The target is the DUF7673 domain-containing protein from Rhodanobacter.

Target sequence: MAIPDLSVIISAPAEHDPTQPTPEELAAMHHLAEVALGNSGQASRCANFLLAWADADSFGAYDPTDIWACDPTVIRDTVTVFGLIARVSECPELLDPTIRDELAAIATKWRR

Starting nanobody, numbered sequentially along the chain: EVQLVESGGGLVQAGGSLRLSCVASGISILSVRLAWYRQPPGNERDWVATISYGITKYADSVKGRFTVSRDNAKNTLYLQMNSLEPEDTATYYCWDKARRIWGQGTLVTVSS

Predicted starting complex, target first:
Amino acid sequence: MAIPDLSVIISAPAEHDPTQPTPEELAAMHHLAEVALGNSGQASRCANFLLAWADADSFGAYDPTDIWACDPTVIRDTVTVFGLIARVSECPELLDPTIRDELAAIATKWRR
Amino acid sequence: EVQLVESGGGLVQAGGSLRLSCVASGISILSVRLAWYRQPPGNERDWVATISYGITKYADSVKGRFTVSRDNAKNTLYLQMNSLEPEDTATYYCWDKARRIWGQGTLVTVSS
Repeated sequence: MAIPDLSVIISAPAEHDPTQPTPEELAAMHHLAEVALGNSGQASRCANFLLAWADADSFGAYDPTDIWACDPTVIRDTVTVFGLIARVSECPELLDPTIRDELAAIATKWRR
Repeated sequence: EVQLVESGGGLVQAGGSLRLSCVASGISILSVRLAWYRQPPGNERDWVATISYGITKYADSVKGRFTVSRDNAKNTLYLQMNSLEPEDTATYYCWDKARRIWGQGTLVTVSS
């Protein structure tokens, strides 16, 4: 898999509403949430990323070097979601209401 | 139109209790990052408490006396205020962090 070009990640396809997540971006968000709720060695890294986006004031900032300890699929999904964050400048719960319960569970599991 | 409406303020004797309510209307997506602020007469708004994805935090000045809770079915945020002191006199505001909207405020006056 080629490393995604950030300019492509930031720019949504022409026929897609640029203010909404693409199906790929939604899948990336939920995969990271699934990993964060799991027991793998990278679970806390995914949690750090998602919780910082959700509410860094409450949960702390993200250290971008966390990505160094992640599998290639998690790295790709993190970059994909960061492109979404850059493109729409919006909270995850307003972009996809279905992430709310996962984020609440992640926040409970990884309390800072 | 999303609106936040606070209620439950009033005059109370020192040592007393009040429960404030903040009702959110016009919301199609549940608010999960909410806060209480207060503005003492002639002063700036001060943070009181936050609930973010079910995780609560409190200002030191109110810890142990104030409790935040939510009723998701009624889309209502509560602030239970016990052991009130004259220094708690303020207009209390509800804040939706994701939508960056304030309520109109409810006045609490604590007399000696």

All structures and outcomes here are computed predictions, and none has been measured.

The first mutant carries I55V in the binder's CDR2, and predicted affinity is essentially unchanged. Valine is a carbon shorter than isoleucine but meets the same target residues, F59 and A107, so either branched hydrophobe seems adequate. The starting design remains the reference, the best design so far, on which each mutant is built.

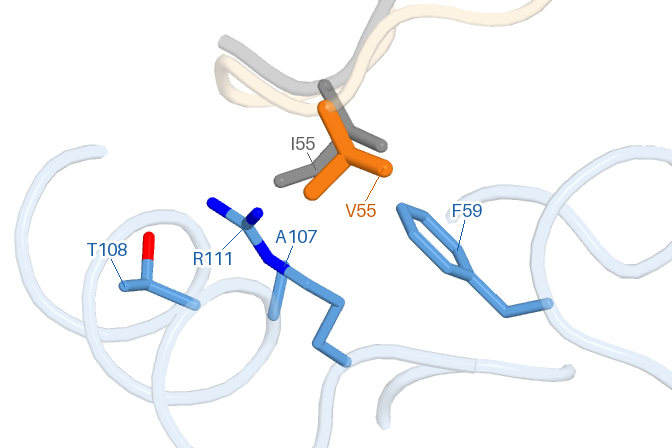
I55V beside target F59 and A107, with the old side chain gray, the new one orange and target residues blue. These views use one predicted model apiece and draw its polar contacts as dashes; the text follows the consensus of the predictions, so the two can differ.

Y53R, also in CDR2, is predicted to destabilize the complex greatly. The tyrosine lies against target A54, F59, L103 and A104 and hydrogen-bonds to E93. With arginine, no reliable binding mode emerges, probably because a flexible, charged chain is a poor substitute for a ring on this nonpolar patch.

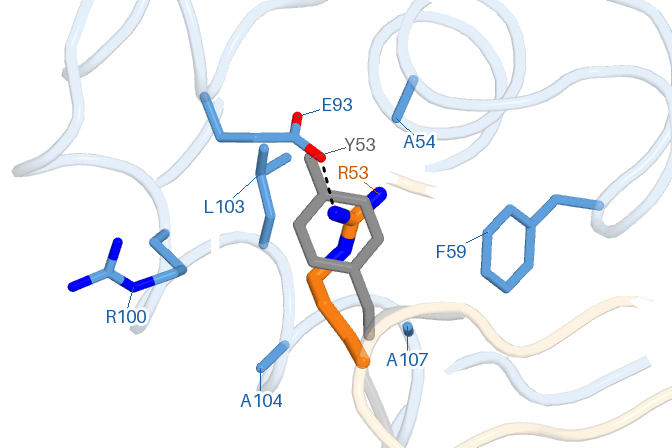
Y53R with target A54, F59, E93, L103 and A104.

With L30V in CDR1, predicted affinity decreases. The leucine only grazes target R100, yet the valine mutant cannot be placed with confidence. So marginal a contact does not explain the loss.

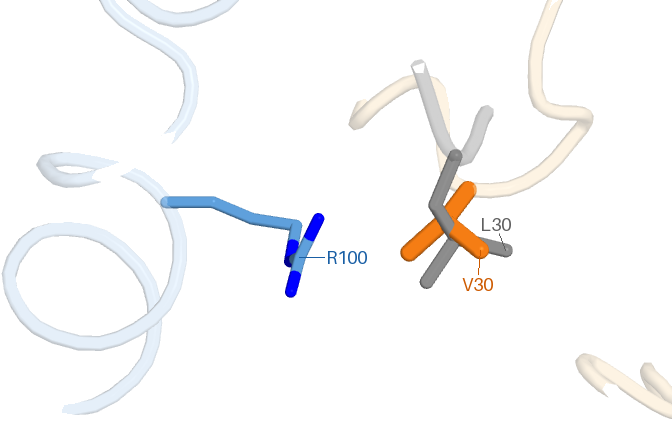
L30V near target R100.

The CDR1 replacement R33K is computed to be favorable. Lysine keeps arginine's hydrogen bond to the target's A54 backbone, its salt bridge with E93 and its contact with D55, while trading packing on A54 for C91. Binder L30 also settles against target R100. The slimmer cation may fit this acidic site better, and the mutant becomes the reference.

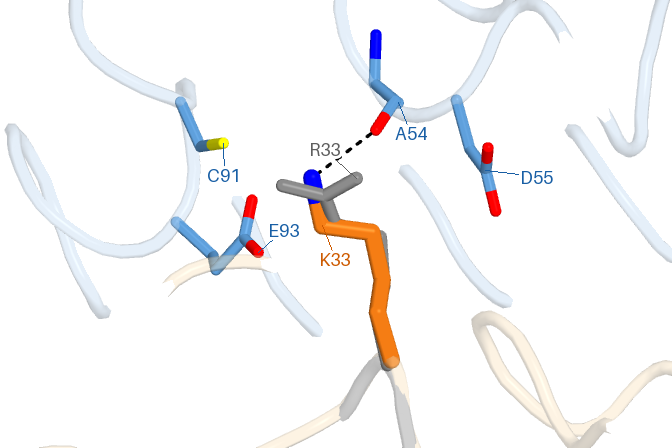
R33K among target A54, D55, C91 and E93.

Together, V32S in CDR1 and R99I in CDR3 are predicted to stabilize the complex. Where valine rested against target E93 and R100, serine hydrogen-bonds to E93 through both backbone and side chain. Isoleucine takes over arginine's contact with target L94, a plausible match for a nonpolar partner. Binder R100 gains a salt bridge with target E90, while K33 loses its bridge to E93, and binder I29 and L30 loosen their packing. Neither replacement can be credited alone, and both enter the reference.

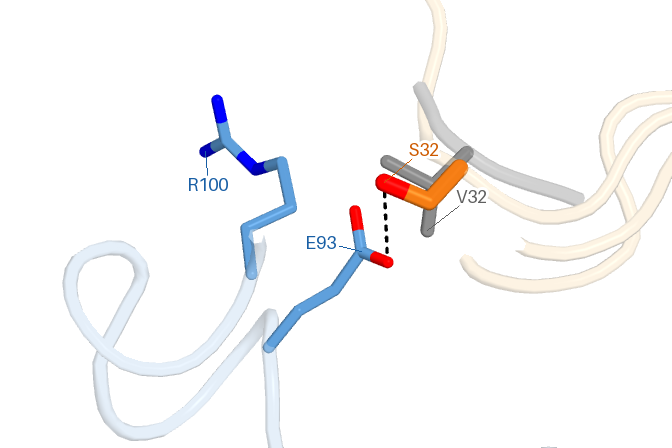
V32S beside target E93 and R100.

S32D sharply decreases predicted affinity. Aspartate pairs with target R100, but it gives up serine's hydrogen bonds and brings a negative charge close to E93. Binder A98 also leaves target L94. Repulsion and lost bonding apparently outweigh the new salt bridge, and serine is retained.

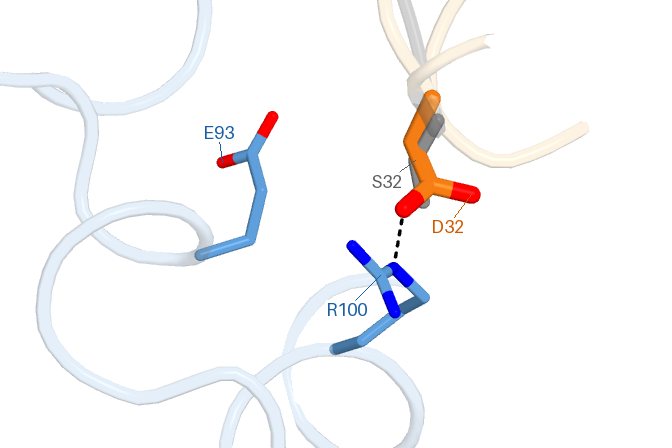
S32D with target E93 and R100.

Y53E is computed to be highly unfavorable, and the model finds no dependable pose. Glutamate would put a charge on the nonpolar patch around target F59 and L103, close to the acidic E93. Since both charges fare badly here, the tyrosine's ring and hydroxyl are probably what the site needs.

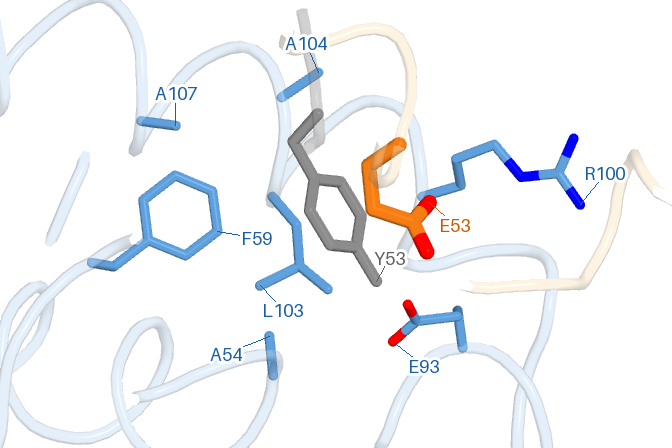
Y53E with target A54, F59, E93, L103 and A104.

A large drop in predicted affinity follows I99E. Isoleucine's contact with target L94 gives way to an uncertain binding mode. Arginine and isoleucine both pack there, whereas glutamate offers less nonpolar surface and may be repelled by the target's nearby acids.

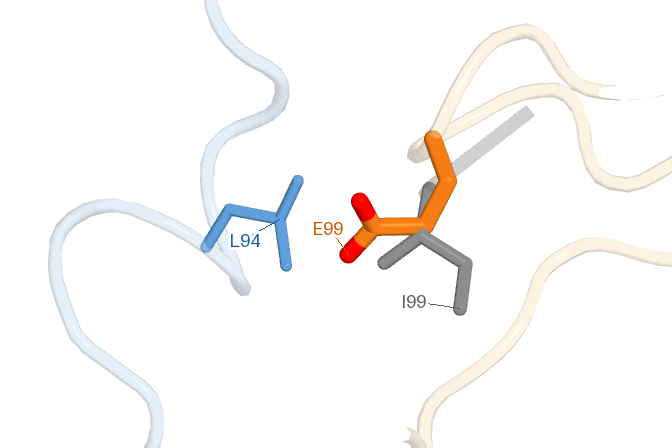
I99E beside target L94.

R100S, in the binder's CDR3, is predicted to be strongly destabilizing. Serine cannot reproduce arginine's salt bridge with target E90, and no convincing pose remains. Earlier designs dock without that bridge, however, so the arginine may also matter for the loop's shape or overall charge.

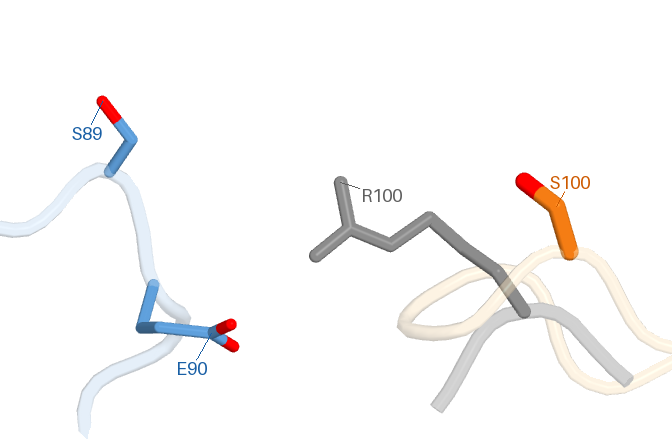
Binder R100S near target S89 and E90.

Predicted affinity increases with I29R in CDR1. The isoleucine makes only glancing contact with target R100, whereas arginine packs against it despite their like charges. Arginines can stack, which may help, but the binder's own R100 also loses its bridge to E90, so the contacts explain the gain only partly. This mutant is the new reference.

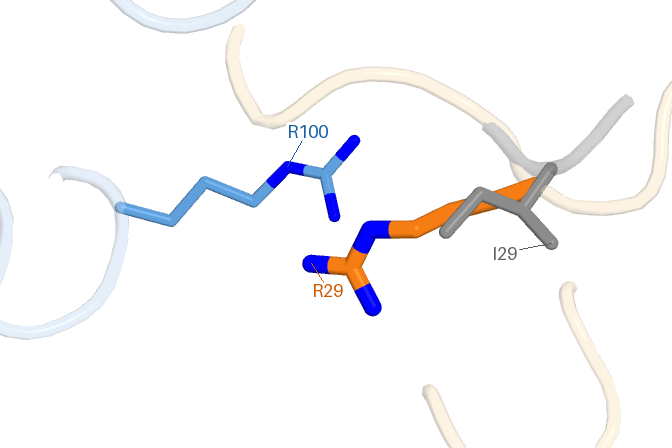
I29R beside target R100.

The CDR3 replacement A98P is computed to be very unfavorable. Alanine touches only target L94, while proline reaches C91 and E93 as well. Salt bridges form from binder R29 to target D101 and from binder R100 to E90, but R29 leaves target R100, K33 leaves C91, and binder K97 loses a hydrogen bond to target S58. The larger, rigid residue may displace its neighbors, and alanine stays.

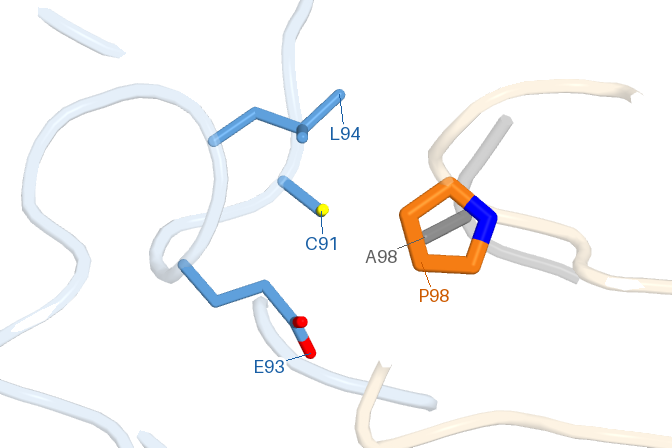
A98P against target C91, E93 and L94.

I55D is predicted to destabilize the complex severely. In the reference, isoleucine lies against target F59, A107 and R112. Aspartate keeps F59 and forms a salt bridge with R112, but loses A107, and the K97 bond to S58 disappears. Given that valine is tolerated, nonpolar packing appears to be worth more here than an ion pair.

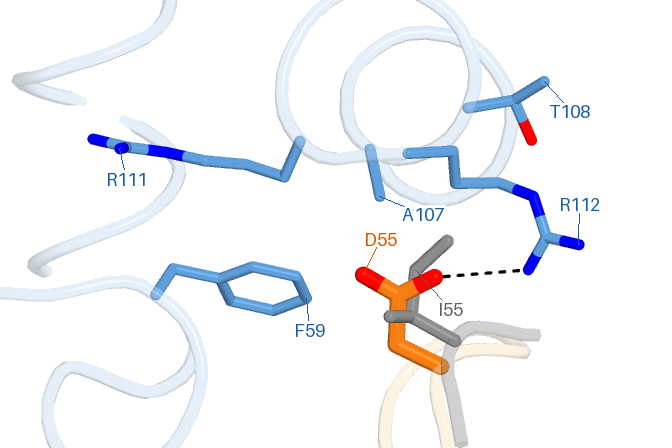
I55D with target F59, A107 and R112.

Combining S32D with Y53R lowers predicted affinity steeply. Both original residues hydrogen-bond to target E93, and the tyrosine also covers the nonpolar patch. The double mutant has no trustworthy pose, consistent with the effect of each replacement alone.

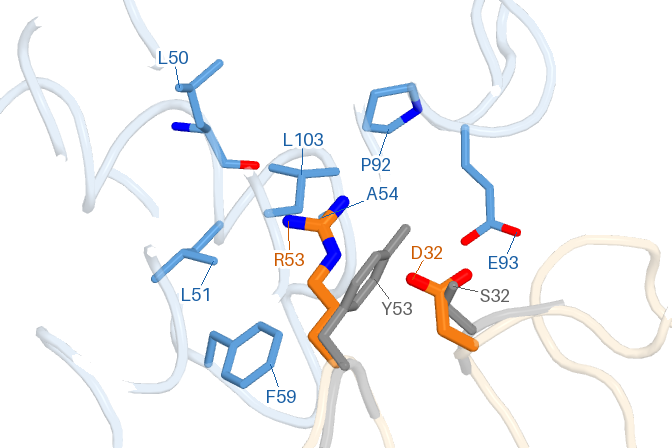
S32D and Y53R laid onto the reference pose, near target A54, F59, E93 and L103.

The CDR2 pair S52L and I55M is computed to be markedly unfavorable. Leucine contacts target D55, S58 and F59 but cannot make serine's hydrogen bond to D55. Methionine retains F59 and loses A107 and R112. Binder K33 and K97 gain salt bridges to target D55 and D57, respectively, while other contacts with C91 and S58 are lost. Either replacement could be responsible, and neither is kept.

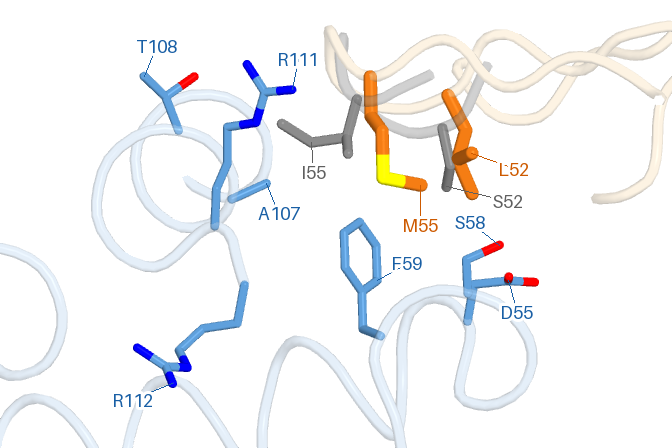
S52L and I55M with target D55, S58, F59, A107 and R112.

The reversion K33R decreases predicted affinity. Arginine keeps the hydrogen bond to the target's A54 backbone and forms a salt bridge with D55, but it packs on A54 instead of C91, and K97 loses its bond to S58. The preference for lysine thus holds in both backgrounds, suggesting that shape matters as well as charge.

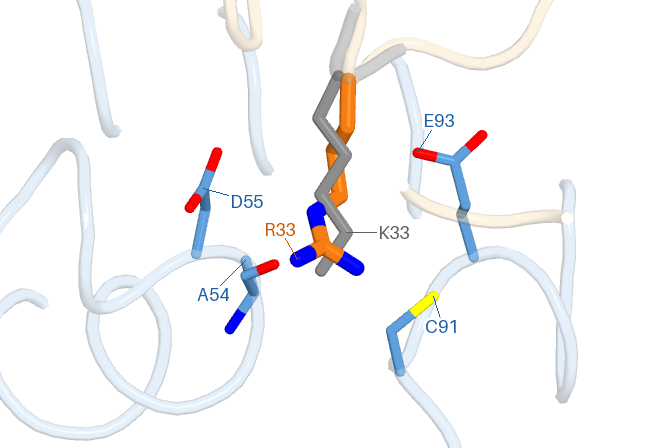
K33R among target A54, D55, C91 and E93.

R29F with A98I is predicted to destabilize the complex substantially. Phenylalanine still lies against target R100, and isoleucine, like proline, extends from L94 to C91 and E93. Binder S32 loses its hydrogen bonds to E93 and K33 leaves C91, although salt bridges return between K33 and E93 and between binder R100 and E90. Crowding at position 98 would fit, but the two effects cannot be separated.

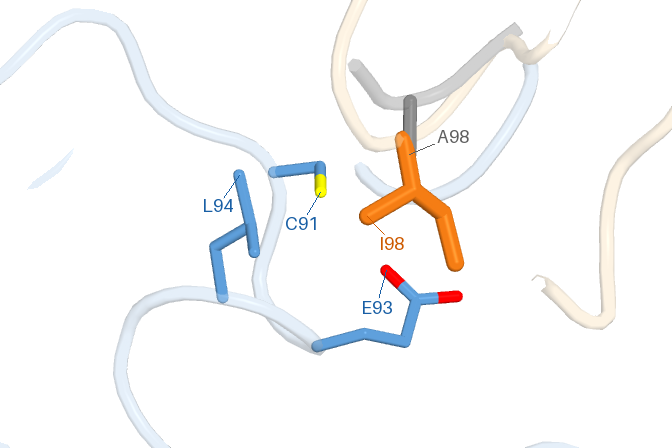
A98I against target C91, E93 and L94.

S32D, now in the background containing R29, is computed to be strongly unfavorable. Aspartate keeps the backbone hydrogen bond to target E93 and pairs with target R100, but serine's side-chain bond is again exchanged for a like charge beside E93. That repulsion is the probable cost, and the reference stands.

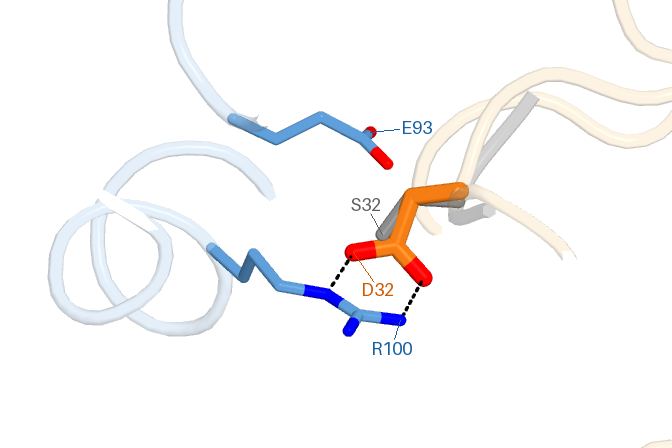
S32D with target E93 and R100.

The best design overall carries I29R, V32S, R33K and R99I. Its interface is modelled with confidence, and its predicted affinity is far higher than that of the starting nanobody.

Final sequence: EVQLVESGGGLVQAGGSLRLSCVASGISRLSSKLAWYRQPPGNERDWVATISYGITKYADSVKGRFTVSRDNAKNTLYLQMNSLEPEDTATYYCWDKAIRIWGQGTLVTVSS

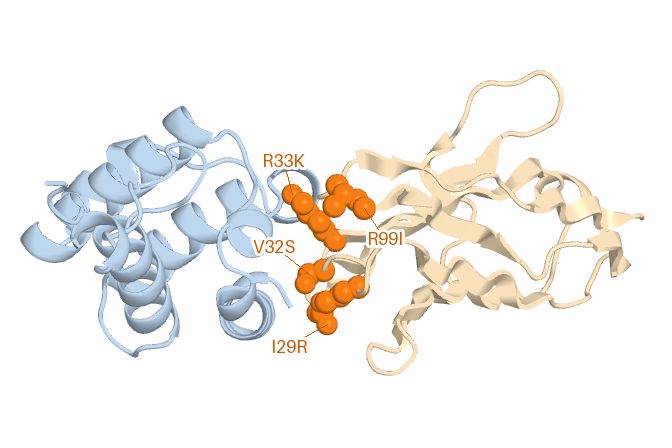
The final complex, with the target pale blue, the binder pale orange and side chains that differ from the start as orange spheres.

The predictions favor a binder that covers the target's nonpolar helical surface and meets its acidic residues with hydrogen-bond donors. In CDR2, this means tyrosine at 53 against target A54, F59, L103 and A104, and isoleucine or valine at 55 against F59 and A107. In CDR1, the preferred residues are serine at 32 for target E93, lysine at 33 between A54, D55 and C91, and arginine at 29 against target R100. In CDR3, a small alanine at 98 and an isoleucine at 99 cover target L94. Binder S52, K57 and K97 supply polar contacts to target D55 and S58, although none is varied alone. Binder L30 and R100 are best kept despite their faint or intermittent contacts.

The predictions disfavor acidic side chains at binder positions 32, 53, 55 and 99, arginine at 53, and proline, or probably added bulk, at 98. A new salt bridge is a poor guide on this surface, since several mutants gain one while losing packing or hydrogen bonds, and their predicted affinity falls.